# Designing a minibinder against EngB

A lone phenylalanine is the only aromatic residue in this largely acidic and aliphatic site on the probable GTP-binding protein EngB from Natranaerobius thermophilus.

Target sequence: MKVTNAEYMASAYLSSQFPSEMYPEISFIGRSNVGKSSLINTLINRKNLAYTSKQPGKTRTINFFLINKSLYFVDLPGYGFAKVSKTMQKDWEQLVNAYLSQRNTLKLSILIIDGRHGPKDADIDMFDYLLDFERPVLLVATKMDKVKANKRKQRITEMRSALELDQDDELITFSSATGEGKNELWQIIEDLL

Starting binder: DKELKAMLKEYEKLKKKIEKYEKWLKENKGKSSKKRWKYVKWKLAMAEFRLFRVVKRIKEYLQ

This is the structural model for those sequences.
């Protein structure tokens, strides 16, 4: 996909603040610091568009980016923070549940997992949670440039086993540093449009 | 020719996989754990999604 326009459209911390369902939506989900913002920015050829959602002290929000005036990228708040209260975690879960259960225009959820160290227990729990909804869930392993070349096959095998994938279930490998997986992700997204 | 044959082979493989998952879900409703049921439903959904994409690529190749 050639991205000719990418703009921040909305920030929601309540379901009443979700924008009108005018465009197909791709949601992005991952542990905090998994590289979700970098992945989004790499897909849209921007340096900092997604970073504004990471400012210290901000409430957890769902951010909508309008791409080519025809597609929403929906950035869900990160999960698995070690330093959050149980109340804040519950509020996060309620907001994310409201989005995943209400949006008829959501076509695909992308679950992003660290290719070096993941999946963690929180990633497995999030994957199980996403399976309660009626949309496809695409699994993406980030930061593959940081996996040593001679360990790459082993890491992929370990991730597949931990996620209970058989040999032809998709697991997309990605790197914001090298651009690995960018074209493959765009092909999958474009096929939905 | 070689590319088309590969896409048609993938199409047939996915159709068989979908049938297998549909049969498993029908036979195991209420008998498996909720987690395993959800996982097989996810595998079916992803296979259907991939089949849709393969059909689209075949149509584009043949036009």
């Amino acid at each position: 996909m050639k991205v000719t326009n990418a703009e921040y459209m909305a920030s929601a911390y309540l379901s009443s603040q979700f924008p009108s369902e005018m465009y197909p939506e791709i949601s992005f989900i991952g542990r905090s610091n998994v590289g979700k913002s970098s992945l989004i920015n790499t897909l849209i050829n921007r340096k900092n568009l997604a970073y504004t959602s990471k400012q210290p002290g901000k409430t957890r929000t769902i951010n909508f980016f309008l791409i080519n005036k025809s597609l929403y990228f929906v950035d869900l708040p990160g999960y698995g923070f070690a330093k959050v209260s149980k109340t804040m975690q519950k509020d996060w879960e309620q907001l994310v549940n409201a989005y995943l259960s209400q949006r008829n225009t959501l076509k695909l959820s992308i679950l992003i997992i660290d290719g070096r160290h993941g999946p963690k227990d929180a990633d497995i729990d999030m994957f199980d949670y996403l399976l309660d909804f009626e949309r496809p869930v695409l699994l993406v392993a980030t930061k593959m440039d940081k996996v040593k070349a001679n360990k790459r096959k082993q890491r992929i095998t370990e991730m597949r086993s931990a996620l209970e994938l058989d040999q032809d279930d998709e697991l997309i490998t990605f790197s914001s540093a090298t651009g690995e997986g960018k074209n493959e992700l765009w092909q999958i997204i474009e096929d939905l449009l | 020719d070689k590319e088309l044959k590969a896409m048609l082979k993938e199409y047939e493989k996915l159709k068989k996989k979908i049938e297998k998952y549909e049969k498993w879900l029908k036979e195991n409703k209420g008998k498996s754990s909720k987690k395993r049921w959800k996982y097989v439903k996810w595998k079916l959904a992803m296979a259907e999604f991939r089949l849709f994409r393969v059909v689209k690529r075949i149509k584009e190749y043949l036009q």

Every structure and effect on binding here is a model's prediction, not a measurement. The 63-residue binder meets the target mainly through its second helix, where edits lie unless noted. Residues numbered above 100 belong to the target, and the rest to the binder.

1. What does R53G do, when Arg53 forms a salt bridge with Glu170 and rests against Ile188 and Asp191? Result: Computed binding goes up sharply, and this becomes the running best. Gly53 only grazes Asp191, while nearby Phe49 gains contact with Pro136. Removing the arginine may let the helix settle better, though the contacts do not fully explain so large a gain.

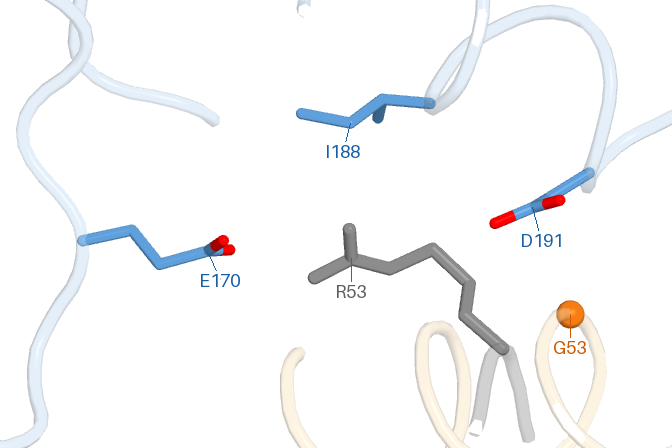
R53G beside target Glu170, Ile188 and Asp191, with the old side chain gray, the new orange and target residues blue. In every panel, a dashed line is a polar contact in that particular model; a bond that most other predictions lack is treated as absent in the text.

2. How does K35N+R57Y fare, replacing the salt-bridge partners of Glu164 and Asp191 respectively? Result: The modelled interaction gets weaker. Asn35 just brushes Asp128, and Tyr57 finds no lasting contact. Losing two positive charges beside an acidic surface is the likely cost.

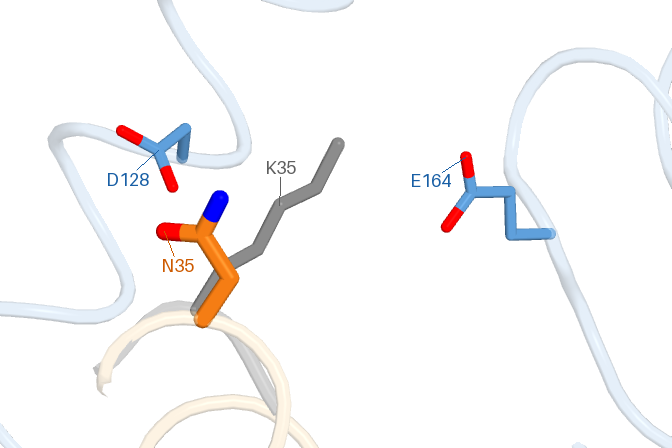
K35N with target Asp128 and Glu164.

3. Tyr39 hydrogen-bonds to Asp169 and the Glu164 backbone, while Phe49 lies against Leu108, Pro136, Ile188 and Leu192. What follows from Y39K+F49V? Result: Computed binding holds about level, so neither edit is kept. Lys39 reaches Phe127 and the backbone of Leu163 and Glu164, while Val49 retains only Pro136 and Leu192. A gain at one position may offset a loss at the other.

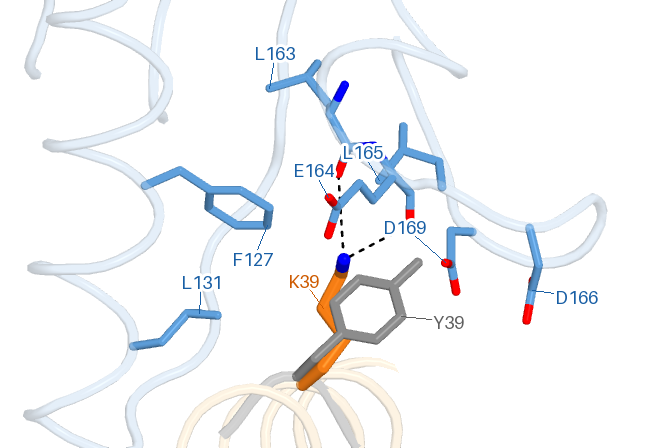
Y39K near target Phe127, Leu163, Glu164 and Asp169.

4. Lys17, on the first helix, contacts Asp168; Lys38 pairs with Asp128 and Asp132; and Lys43 pairs with Asp166 and Asp169. What happens with K17H+K38Y+K43D? Result: The combination is computed to be strongly unfavorable. His17 and Tyr38 hardly reach the target, and Asp43 has no stable partner. The binder shifts, taking Trp42 away from Phe127, Leu131 and the Val137 backbone. Lost salt bridges and a new acid facing an acidic loop probably both contribute.

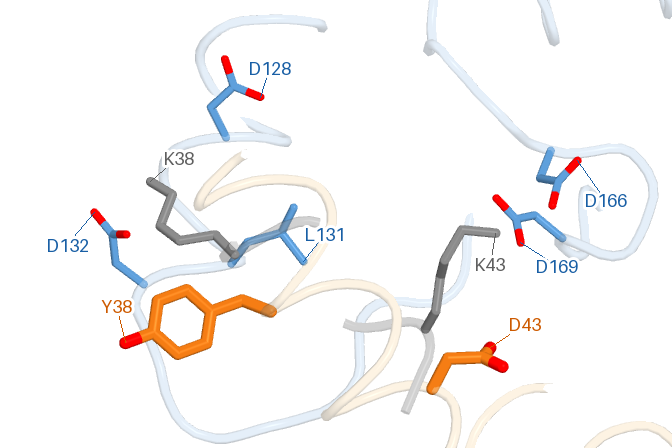
K38Y+K43D with target Asp128, Asp132, Asp166 and Asp169.

5. What about K35Y+R50T, where Lys35 pairs with Glu164, and Arg50 pairs with Glu170 and leans on Ile188? Result: Computed binding goes down. Tyr35 lies against Asp128 and Leu131, but Thr50 makes no sustained contact. The new packing apparently cannot repay the lost charge pairs and the lost contact with Ile188.

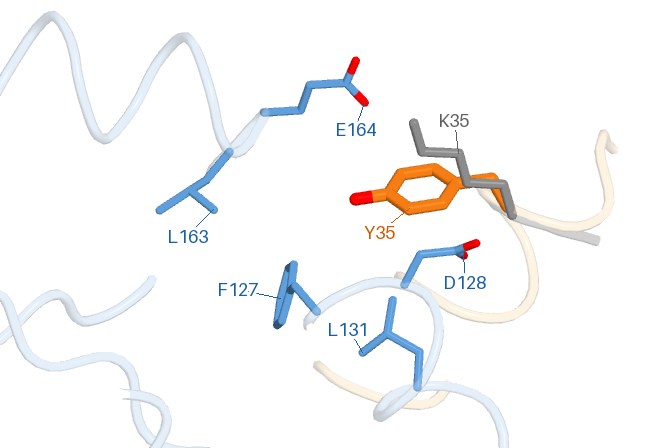
K35Y among target Asp128, Leu131 and Glu164.

6. Lys17 bonds to the Asp168 backbone, Arg50 meets Glu170 and Ile188, and Gly53 skims Asp191. What does K17R+R50Y+G53Y change? Result: The modelled interaction stays much the same, and the running best stands. Arg17 adds a salt bridge to Asp168, Tyr50 hydrogen-bonds to Glu170 while covering Ile188, and Tyr53 rests on Asp191 and Leu192. Position 53 can seemingly hold a large residue, so size alone is unlikely to explain the effect of R53G.

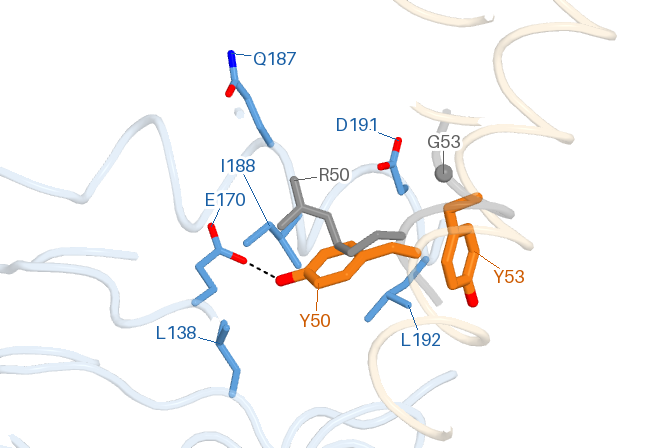
R50Y+G53Y with target Glu170, Ile188, Asp191 and Leu192.

7. How does S32V+Y39R+E60K do, given that Tyr39 bonds to Glu164 and Asp169, while Glu60 and the loop residue Ser32 have no regular target partner? Result: Computed binding goes up slightly, and all three edits carry forward. Arg39 lies on Phe127 and hydrogen-bonds to the backbone of Leu163 and Glu164. Val32 and Lys60 remain unengaged, but the extra positive charge may suit this acidic site, so the credit cannot go to one edit.

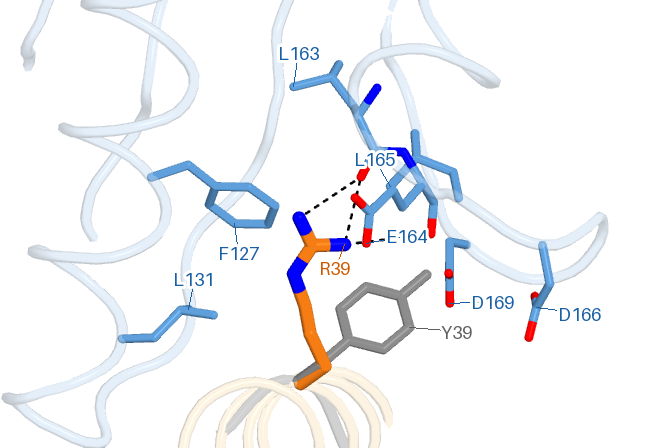
Y39R beside target Phe127, Leu163, Glu164 and Asp169.

8. With Arg39 on Phe127, Leu163 and Glu164, and Phe49 in the hydrophobic patch around Ile188, what comes of R39V+F49Y? Result: There is little change in computed binding, and the edits are dropped. Val39 merely brushes Leu131. Tyr49 keeps the ring's packing and adds a hydrogen bond to the Ile188 backbone, perhaps balancing what position 39 gives up.

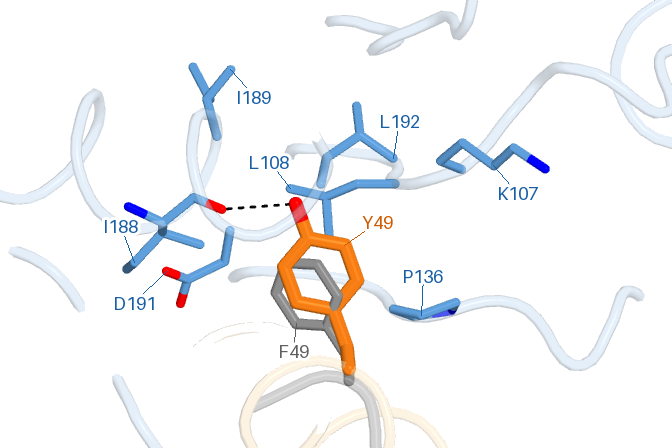
F49Y among target Leu108, Pro136, Ile188 and Leu192.

9. On the first helix, Lys13 has no stable contact and Lys17 meets Asp168; on the second, Lys38 bridges Asp128 and Asp132. What is the effect of K13N+K17R+K38F? Result: The set is computed to be roughly neutral and is not kept. Asn13 stays free, Arg17 holds Asp168, and Phe38 lies across Leu131, Asp132 and Glu134. Binder Lys34 and Lys35 take over the salt bridges to Asp132 and Asp128, which may compensate.

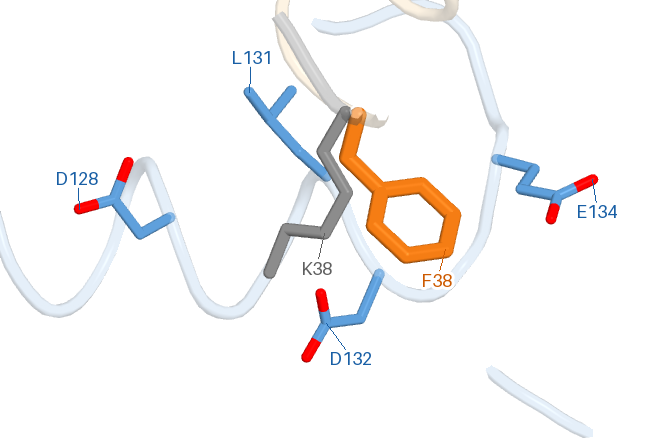
K38F with target Asp128, Leu131, Asp132 and Glu134.

10. What does Y21W do on the first helix, where Tyr21 now lacks a consistent target contact? Result: Computed binding scarcely moves, so tyrosine stays. Trp21 only skims Asp166, suggesting that this position is too peripheral for a larger ring to matter.

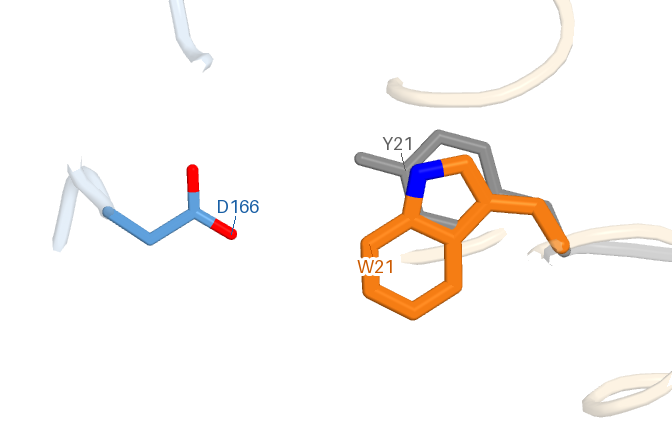
Y21W near target Asp166.

11. Met46 covers Pro136, Val137 and Leu138, Phe49 fills the adjoining hydrophobic patch, and Lys56 bonds to the backbone of Asp191 and Leu193. How does M46K+F49I+K56W fare? Result: The modelled interaction gets far weaker. The binder can no longer be placed reliably, so there are no new contacts to read. Burying a charge at position 46 is a plausible cause, but this design does not isolate it.

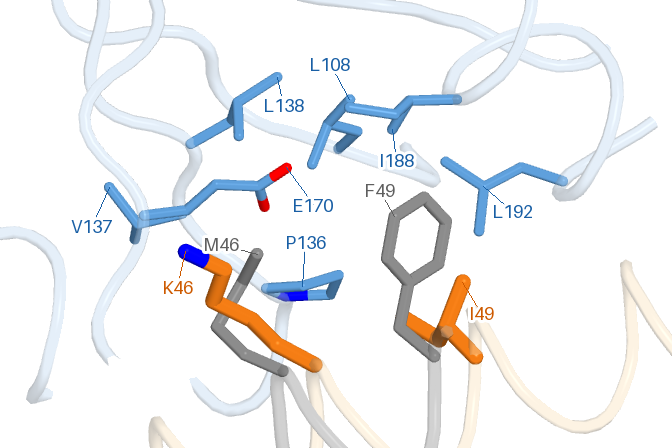
M46K+F49I with target Pro136, Val137, Leu138, Ile188 and Leu192.

12. What happens when R39Q alone replaces the arginine touching Phe127 and the backbone of Leu163 and Glu164? Result: The modelled interaction is about as strong as before, and Arg39 remains. Gln39 hydrogen-bonds to Glu164 without packing on Phe127, which implies that this packing contributes little.

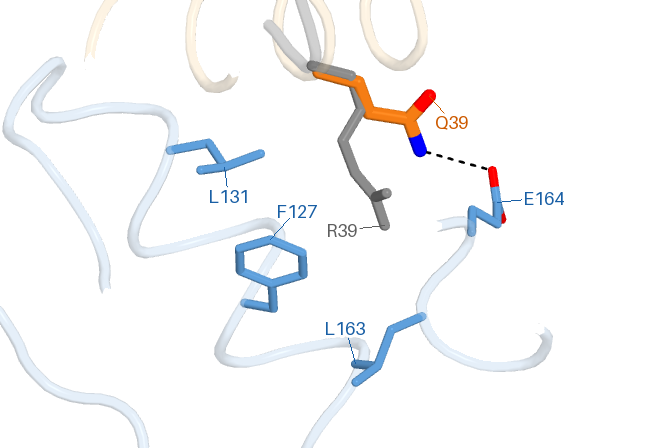
R39Q beside target Phe127, Leu163 and Glu164.

13. And K38H alone, when Lys38 lies along Leu131 and pairs with Asp128 and Asp132? Result: This edit is computed to be unfavorable. His38 hydrogen-bonds to Asp132 but lets go of Asp128 and Leu131, which binder Arg39 picks up. A shorter, mostly uncharged side chain probably serves the two acids less well, and here Lys34 and Lys35 do not step in as they do alongside Phe38.

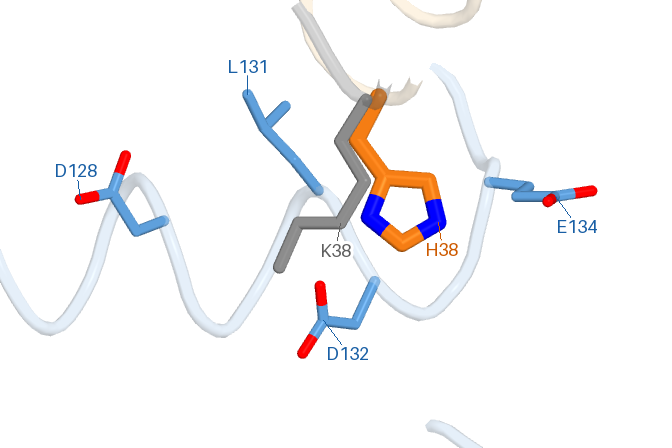
K38H near target Asp128, Leu131 and Asp132.

14. Trp42 sits among Phe127, Leu131, Leu139, Leu165 and Asp169 and hydrogen-bonds to the Val137 backbone. With Lys17 on Asp168 and Phe49 in its patch, what does K17G+W42I+F49Y do? Result: Computed binding goes down steeply, and the binder changes position. Gly17 loses contact, Ile42 reaches only Leu131 and Glu134, and Tyr49 keeps Pro136 and Leu192. Since Tyr49 is tolerated in design 8, suspicion falls mainly on Ile42, which can neither fill the pocket nor supply the indole's hydrogen bond.

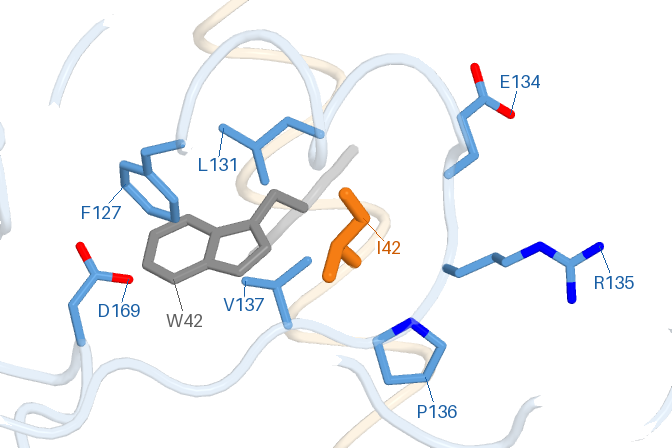
W42I among target Phe127, Leu131, Glu134 and Val137.

15. Arg39 touches Phe127, Leu163 and Glu164, Lys43 bridges Asp166 and Asp169, and Phe52 grazes Asp191. What follows from R39M+K43H+F52S? Result: Computed binding is essentially unchanged, and the running best stands. Met39 makes only faint contacts and Ser52 none that last. His43 hydrogen-bonds to Asp169 and rests against it, possibly preserving enough of the lysine's role.

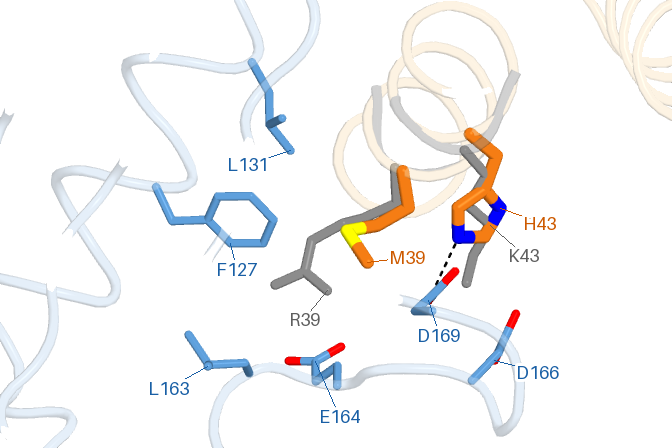
R39M+K43H with target Phe127, Glu164, Asp166 and Asp169.

16. What about A45I+R50F, where Ala45 just reaches Pro136, and Arg50 pairs with Glu170 and leans on Ile188? Result: The modelled interaction gets stronger, making this the running best. Ile45 presses against Glu134 and Pro136, and Phe50 against Glu170 and Ile188. Broader nonpolar packing seems to outweigh the lost salt bridge, though each edit's share is unknown.

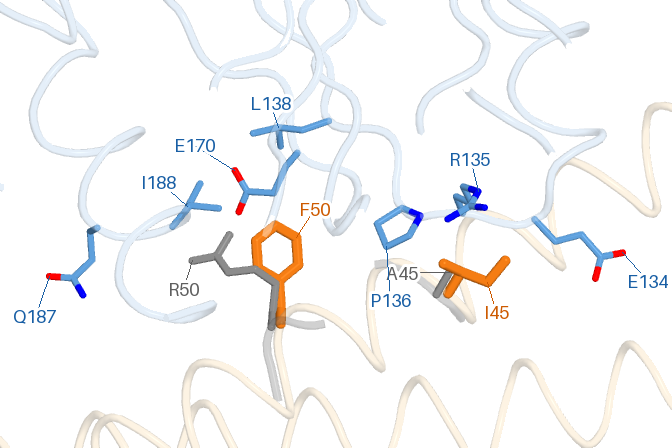
A45I+R50F beside target Glu134, Pro136, Glu170 and Ile188.

17. How does K43Y+I45H fare, with Lys43 paired to Asp166 and Asp169, and Ile45 on Glu134 and Pro136? Result: The pair is computed to be highly unfavorable. Tyr43 bonds to the Glu164 backbone in place of the two aspartates, and His45 keeps only Pro136. Releasing the aspartates while making a packing residue more polar probably accounts for the drop.

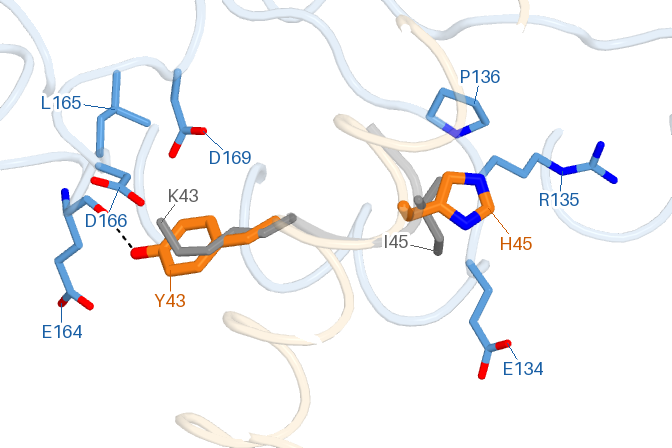
K43Y+I45H with target Glu134, Pro136, Glu164, Asp166 and Asp169.

The best overall is design 16, which carries S32V+Y39R+A45I+R50F+R53G+E60K and is predicted to bind far better than the start.

Final binder: DKELKAMLKEYEKLKKKIEKYEKWLKENKGKVSKKRWKRVKWKLIMAEFFLFGVVKRIKKYLQ

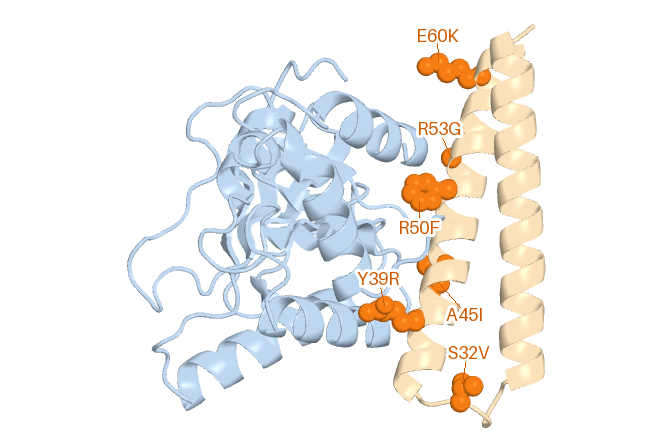
The final complex, with the target pale blue, the binder pale orange and side chains that differ from the start as orange spheres.

What does this target want from a binder? The predictions favor a helix with a hydrophobic face bordered by positive charges. That face has tryptophan at 42 to fill the pocket and bond to the Val137 backbone, methionine at 46, and nonpolar bulk at 45, 49 and 50. Around it, Lys38 serves Asp128 and Asp132, Lys43 serves Asp166 and Asp169, and Lys35 and Arg57 add outer salt bridges. Glycine is much preferred to arginine at 53, while position 39 accepts varied side chains.

The predictions disfavor histidine at 38. On the less direct evidence of combined edits, they also argue against shrinking Trp42, placing a charge at 46, putting a small polar residue at 50, stripping the outer salt bridges, or giving position 43 a side chain that cannot engage Asp169.